# Substitutions in a minibinder against a Burkholderiaceae DUF2622 domain-containing protein

Target sequence, possibly one domain of the protein: MESFLVRVELHGAADDDYEALHVQMAVFGFWRTITDTKGVTYELPPATYWGQSQYGTSRVVDFAHAACSIVGRRASIVASLTADTWFNGLKRV

Starting minibinder, 88 residues: QQEEEEEEDEDDEDRPKRLGPRPQPGGYDLEEQRSFSKFNKEFNREIAEAFDSGDSSSAALLEIAKKFFKRALSLLKKFRERKRRRRQ

Predicted structure:
């Protein structure tokens, strides 16, 4: 089970499109929030997700692409396998 | 007035933080989180079955994903309706 960071930019989208995207990504196990080692939860930057999958990075891109297709938008997608992730300046939830 | 916003810029907020080992589905309450966990397990099972049968096409993935999307939206709508009534 590997961890991935995914960034999606929907082309020509409205806020409702991103809300739908977040729901589909959540079904895939990819969340709009992350939690630090002390248990504090933060919101990721816009349309950025973190989660775990039993599949490889290219398949995670396929999942994100499917989510964008369901929303009905073209998109720019980047996914990266993560081994050690640090962050700063995120809004606490 | 005591505004936490002005005092939120403490040393802890400016320091890098390390991501913990487990996803925490923030932005959803416990009932919603349980539903997403169930949908994720079922989604992964159906995807694994399709891949095992040799159907790893974009169409198969999309069809399975659409099913769970509809279920997730229906559940979120139901939960939001219930929360709205409780506030009134």
């Amino acid at each position: 089970m590997e961890s991935f960071l995914v960034r999606v930019e929907l082309h020509g989208a409205a806020d409702d499109d991103y809300e739908a995207l977040h729901v589909q990504m959540a079904v895939f196990g990819f969340w709009r929030t992350i939690t630090d080692t002390k248990g504090v939860t933060y919101e990721l930057p816009p349309a950025t997700y973190w989660g775990q999958s039993q599949y490889g990075t290219s398949r995670v891109v396929d999942f994100a692409h499917a989510a964008c297709s369901i929303v009905g938008r073209r998109a720019s997608i980047v996914a990266s396998l993560t081994a050690d992730t640090w962050f700063n300046g995120l809004k606490r939830v | 007035q005591q505004e936490e916003e002005e005092e939120e810029d403490e040393d802890d907020e400016d320091r890098p933080k390390r991501l913990g080992p487990r996803p925490q589905p923030g932005g959803y309450d416990l009932e919603e989180q349980r539903s997403f966990s169930k949908f994720n397990k079922e989604f992964n099972r159906e995807i694994a079955e399709a891949f095992d049968s040799g159907d790893s096409s974009s169409a198969a993935l999309l069809e399975i994903a659409k099913k769970f999307f509809k279920r997730a939206l229906s559940l979120l709508k139901k939960f939001r309706e219930r929360k709205r009534r409780r506030r009134q």

The site has two parts. A long binder loop runs along target residues 33–37 and 84–88, making backbone hydrogen bonds. Two binder helices cover a largely hydrophobic face that includes target V23, V27, F28, F63 and I70. All structures and effects on binding here are computed predictions, not measurements.

Each step is compared with the reference, the best design so far.

## Step 1: F39S/K66F

What happens when helix 1 gives up a phenylalanine and helix 2 gains one? The design ranks worse. Binder F39 only grazes target V27, while K66 rests against target I70. Neither replacement keeps a steady contact, and the binder shifts position.

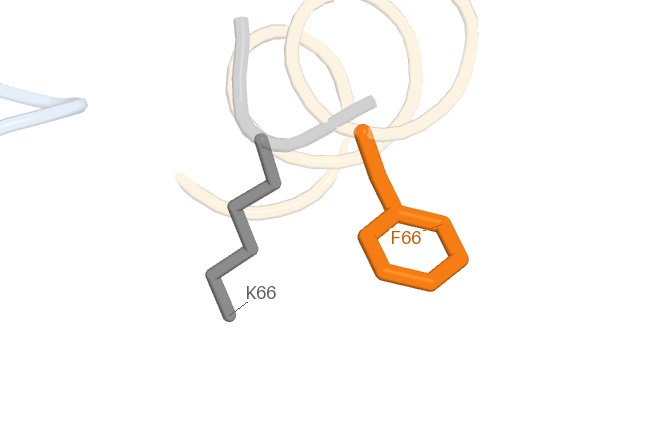
K66F, with the old binder laid onto the new pose, shows the old side chain gray and the new orange; target residues, blue in other close-ups, are too distant to draw. Only one of the repeated predictions is pictured each time, with dashes for its possible hydrogen bonds; only those that persist from model to model count as bonds in the text.

## Step 2: F36K/L73I

How does lysine fare at 36, with isoleucine at 73? Computed binding goes down sharply. Binder F36 covers target V23, A26, V27 and W31, and L73 also meets target V23. The variant cannot be placed reliably, so a cost from burying lysine's charge is only an inference.

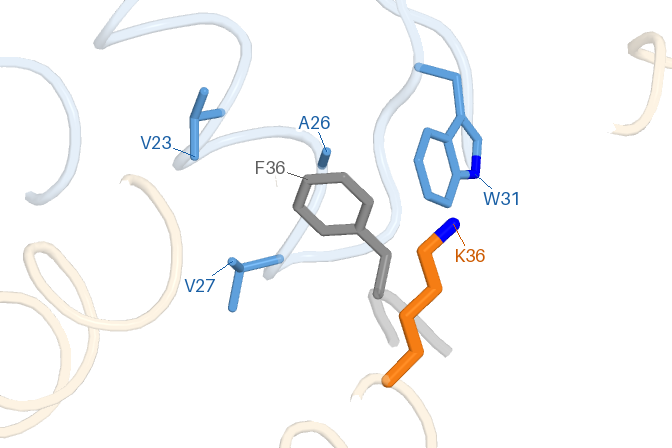
F36K, laid onto the earlier design's pose, with target V23, A26, V27 and W31.

## Step 3: F36L/N40L/F69Y

What do two leucines and a tyrosine do? They are predicted to weaken binding greatly. Binder L36 retains only target W31, and Y69 keeps target I70 but loses A20, V23 and Q24. Binder L40 trades hydrogen bonding for packing against target F28 and G29. Reduced coverage around target V23 may explain the drop.

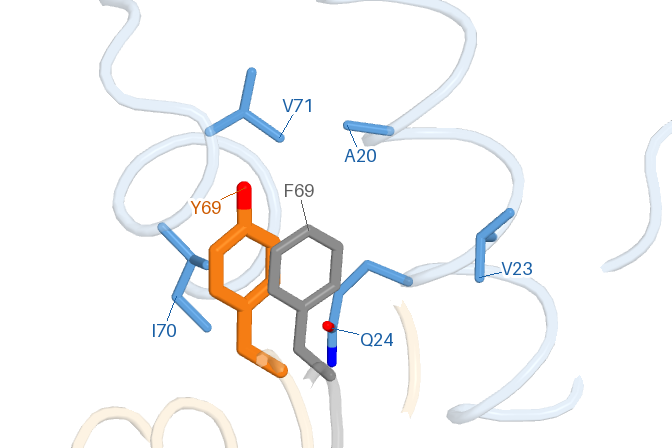
F69Y with target A20, V23, Q24, I70 and V71.

## Step 4: F36V/I47L/L73N

What about valine at 36, leucine at 47 and asparagine at 73? This variant is predicted to bind worse. The smaller V36 loses target V23 and V27, while binder N73 leaves target V23 to hydrogen-bond with target Q24. Binder L47 adds target F63, apparently too little to compensate.

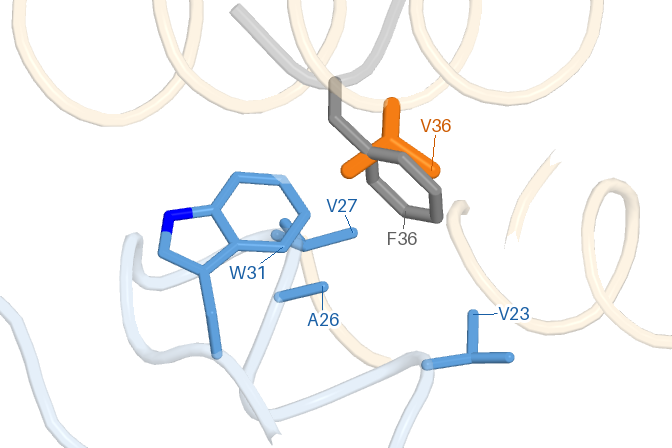
F36V with target V23, A26, V27 and W31.

## Step 5: L19Y/F39I

How does a loop tyrosine perform alongside isoleucine at 39? Computed binding goes down. Binder Y19 keeps leucine's contacts with target I34, W50 and T85 and adds a hydrogen bond to target Q52. However, the pose moves and binder P21 loses its own bond to Q52, suggesting crowding. Binder I39 makes no lasting contact.

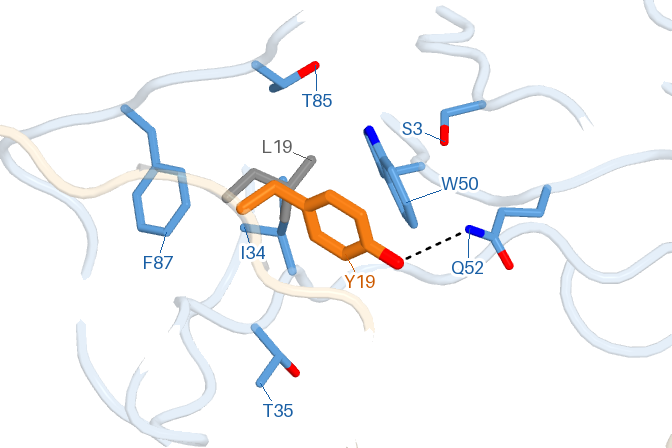
L19Y with target S3, I34, T35, W50, Q52, T85 and F87.

## Step 6: L19S/A72L

And serine at 19, paired with leucine at 72? The design ranks far worse. Binder S19 preserves leucine's contacts, and L72 reaches target A26 and V27, but binder Q24 loses its hydrogen bond to target T33. A partly buried hydroxyl at 19 or extra bulk at 72 could be responsible.

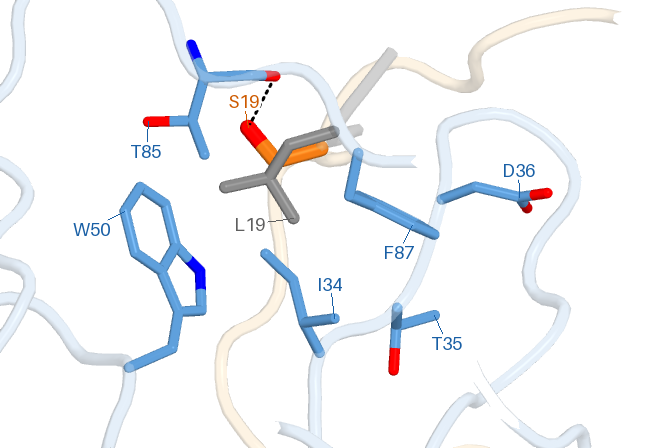
L19S with target I34, T35, D36, W50, T85 and F87.

## Step 7: L19A/N40V/S53A

What follows from alanines at 19 and 53 and valine at 40? Computed binding goes up, and this design becomes the reference. Binder A19 still touches target I34, W50 and T85 and keeps the backbone bond to T85, so a methyl group seems sufficient. Binder V40 replaces asparagine's hydrogen bonding with packing against target V27, F28 and G29, plausibly suiting that nonpolar patch. Position 53 has no steady contact before or after. All three substitutions carry forward, with their separate contributions unknown.

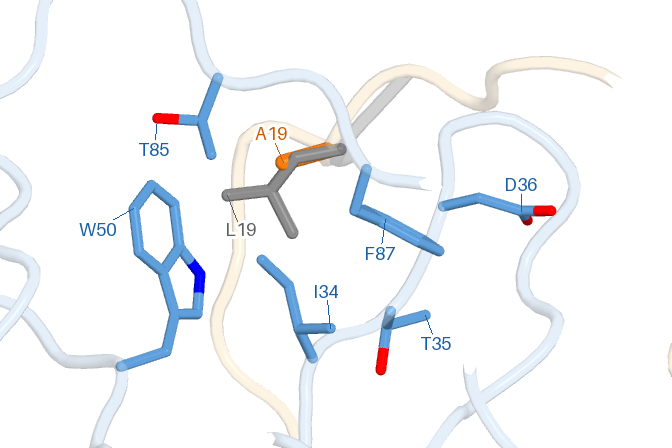
L19A with target I34, T35, D36, W50, T85 and F87.

## Step 8: D12E/V40A/L61M

What if position 40 shrinks while 12 and 61 lengthen? The combination is computed to be unfavorable. Binder A40 merely brushes target V27, E12 loses aspartate's hydrogen bond to target Y42, and M61 leaves target D62, F63 and A66 for R59. Any of these losses could matter.

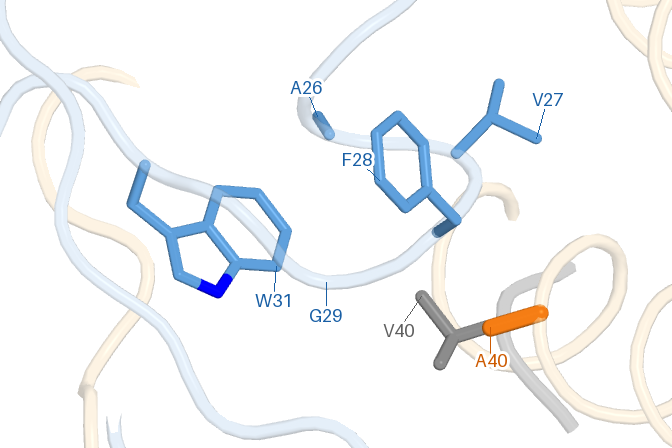
V40A with target A26, V27, F28, G29 and W31.

## Step 9: F39V/F43W/L62E

How do valine, tryptophan and glutamate fare in the helices? They are predicted to weaken binding. Binder W43 keeps target V27, F28 and F63, and V39 settles against target V27. Binder E62 exchanges packing with target I70 for a hydrogen bond to target S69, perhaps a poor trade on a hydrophobic face.

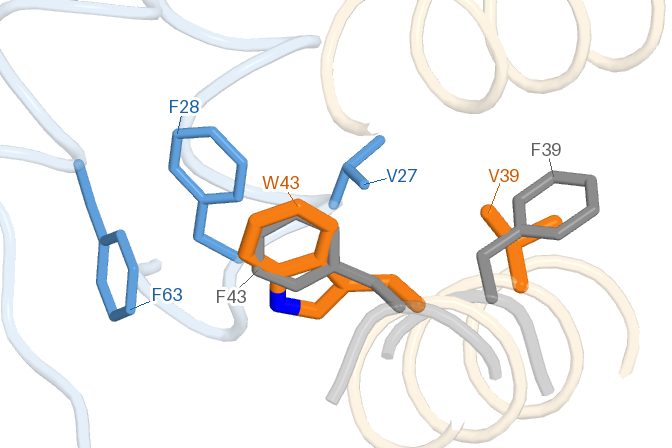
F43W and F39V with target V27, F28 and F63.

## Step 10: A19T/A72F

What happens when two alanines grow? Computed binding goes down steeply. Binder T19 adds target F87, and F72 presses on target V27, which alanine only skims. Yet the binder shifts and the loop loses contacts with target T37, G51 and Q52, suggesting limited room at one or both positions.

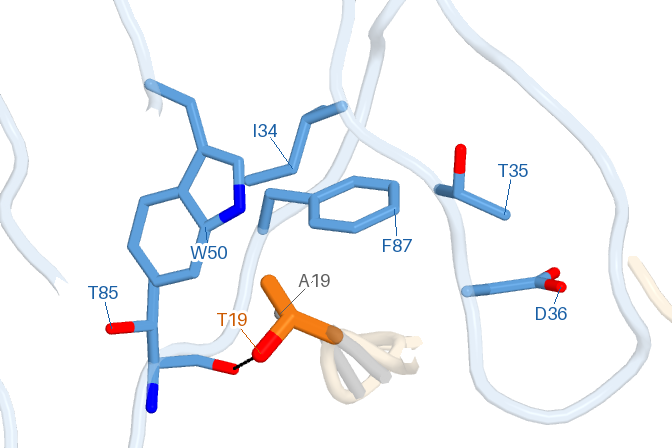
A19T with target I34, T35, D36, W50, T85 and F87.

## Step 11: I47M/F69I/L76A

What comes of reshaping three nonpolar side chains? The variant is predicted to bind much worse. Binder I69 gains target F28 but loses A20 and V23, which the ring reaches. Binder M47 adds target F63, and A76 still touches target V23. Losing the ring is a plausible cause, though it is not tested alone.

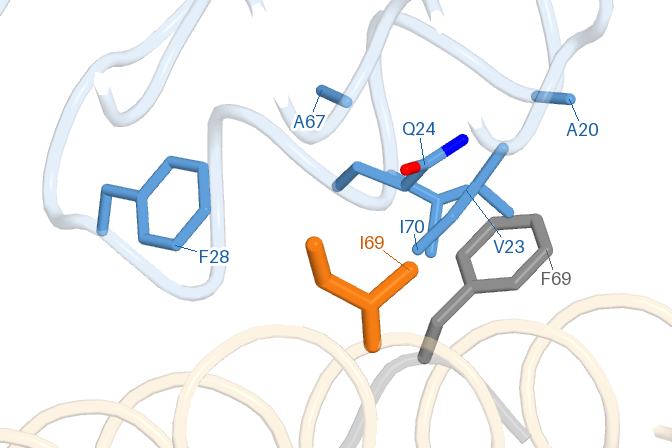
F69I with target A20, V23, Q24, F28, A67 and I70.

## Step 12: R18A/G20F

How does the loop respond to alanine at 18 and phenylalanine at 20? The design ranks far worse. Binder R18's salt bridge to target D84 disappears, as does G20's backbone bond to target T35. The loop slips by one residue: binder A18 takes over A19's contacts, while F20 lies against target M1, E2, S3 and Q52.

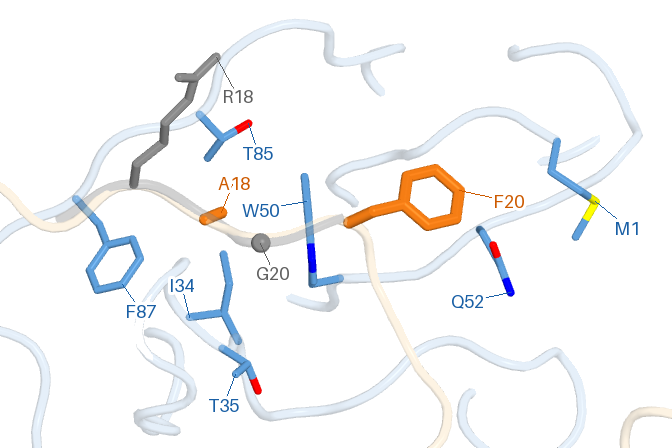
R18A and G20F with target M1, I34, T35, W50, Q52, T85 and F87.

## Step 13: I47D/A72V

What does aspartate at 47 do, with valine at 72? The pair is computed to be strongly unfavorable. Binder D47 replaces packing against target Y55 with a hydrogen bond and forms a salt bridge to target R59. Binder V72 meets target V23 and V27 more fully. These gains do not explain the result; stripping water from aspartate or crowding at 72 might.

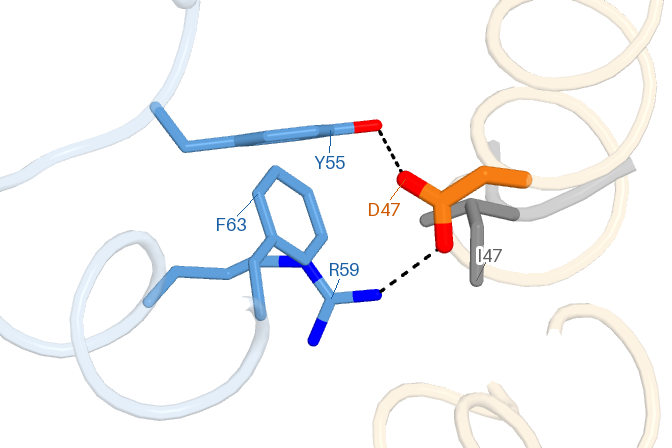
I47D with target Y55, R59 and F63.

## Step 14: A19M/F43R

What about methionine in the loop and arginine in helix 1? Computed binding goes down by a wide margin. Binder M19 reaches the same partners as alanine, while loop bonds to target Q52 and T33 vanish. Binder R43 bonds to the backbone of target V27 but loses target F63. Both bulk at 19 and charge at 43 are suspects.

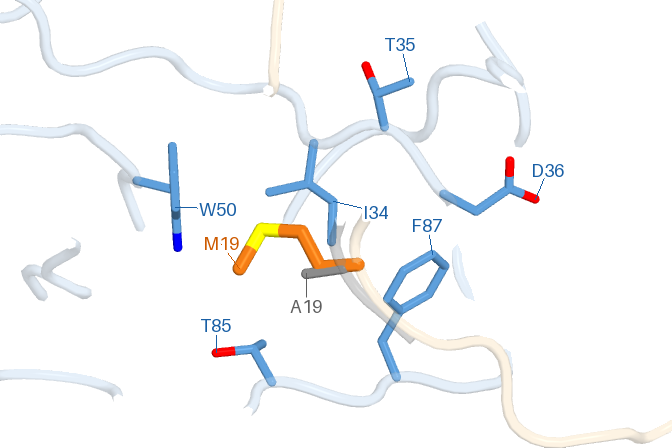
A19M with target I34, T35, D36, W50, T85 and F87.

## Step 15: L62I/A65L

How do isoleucine at 62 and leucine at 65 fare? They are predicted to strengthen binding, and both carry forward into the new reference. Binder A65 touches only target F28, whereas L65 also reaches target Q24, V27, A66, A67 and I70, apparently filling space between two target helices. Binder I62 keeps target A66 and I70 and adds S69. The gain belongs to the pair, since neither is tried alone.

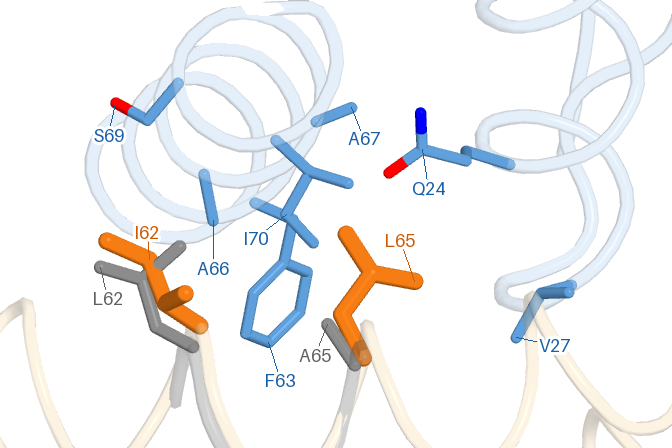
A65L and L62I with target Q24, V27, F63, A66, A67, S69 and I70.

## Step 16: P23Y/F43L

What if a loop proline becomes tyrosine and position 43 becomes leucine? The design is predicted to bind far worse. In the reference, P23 lies against target W31 and Q52, and F43 spans target V27, F28 and F63. The variant's placement is uncertain, so lost loop rigidity and lost aromatic packing remain guesses.

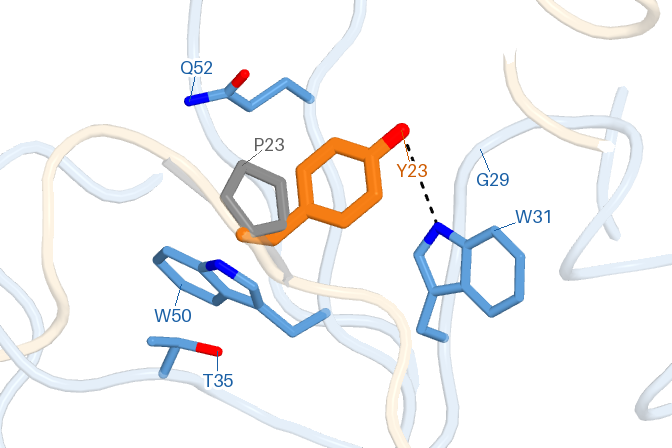
P23Y with target G29, W31, T35, W50 and Q52.

## Step 17: P25K/L61I/F69Y

What results from lysine at 25, isoleucine at 61 and tyrosine at 69? This combination ranks much worse. Binder K25 loses proline's contact with target W31, I61 exchanges target D62 for A66, and Y69 loses target A20 and I70. As in step 3, tyrosine covers less than phenylalanine, hinting that its hydroxyl fits poorly.

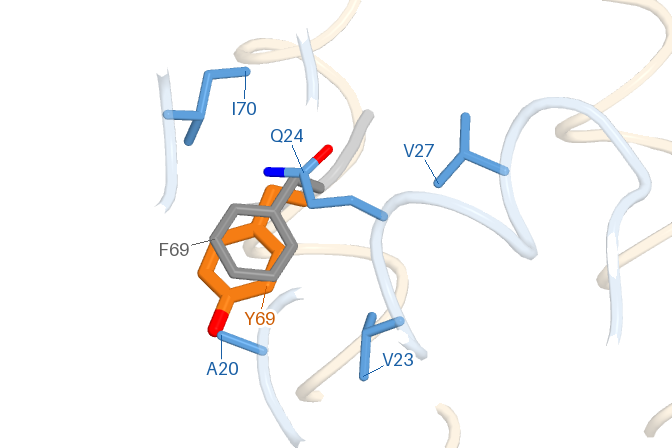
F69Y with target A20, V23, Q24, V27 and I70.

## Step 18: G27T/F39V/R87A

What do threonine at 27, valine at 39 and alanine at 87 change? Computed binding goes down. None of these binder positions has more than a glancing contact before or after. Neighboring binder G26 loses its backbone bond to target T33, so glycine at 27 may permit a loop shape that threonine resists.

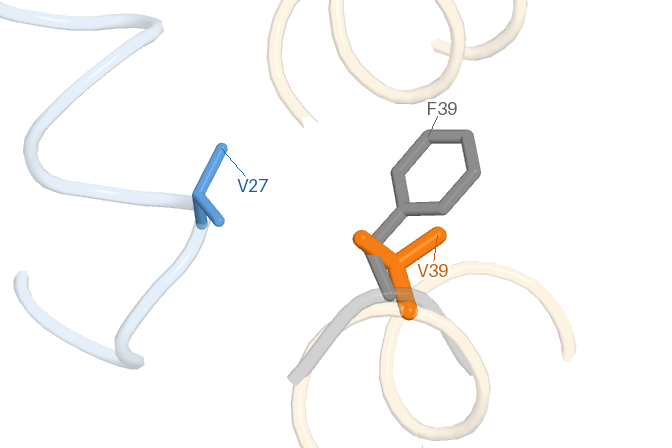
F39V with target V27.

## The best-ranked design

The step 15 design, carrying L19A/N40V/S53A/L62I/A65L, ranks best. It is predicted to bind better than the start, and its interface is modelled with confidence.

Its sequence: QQEEEEEEDEDDEDRPKRAGPRPQPGGYDLEEQRSFSKFVKEFNREIAEAFDAGDSSSAALIEILKKFFKRALSLLKKFRERKRRRRQ

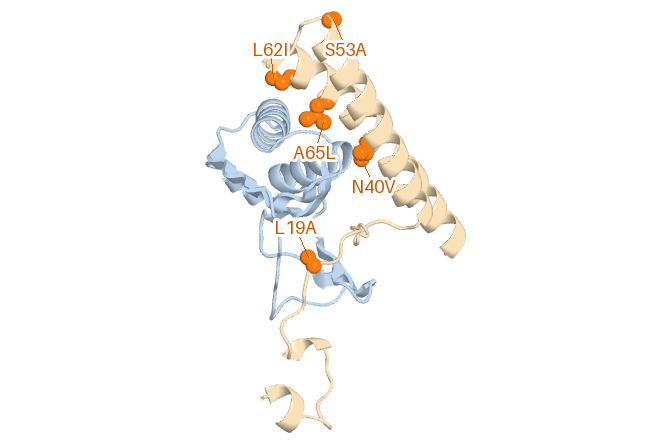
The whole complex, with the target pale blue, the binder pale orange and the side chains of L19A/N40V/S53A/L62I/A65L as orange spheres.

## What this target wants

Because substitutions come in groups, preferences at single positions are inferences. In the binder loop, the predictions favor preserving the backbone pairing of positions 17–20 with target F87, T37, T85 and T35. That goes with arginine at 18 facing target D84, a small nonpolar alanine at 19, glycines at 20 and 27, and prolines at 23 and 25 beside target W31.

On the binder helices, they favor phenylalanines at 36, 43 and 69 over the hydrophobic face, supported by aliphatic side chains: valine at 40, isoleucine at 47 and 62, and leucine at 61 and 65.

The predictions disfavor designs with charges at binder 36, 43, 47 or 62, or with side chains larger than alanine at 19 or 72. New hydrogen bonds and salt bridges do not by themselves raise computed binding; the favored designs extend nonpolar packing while keeping the loop in register.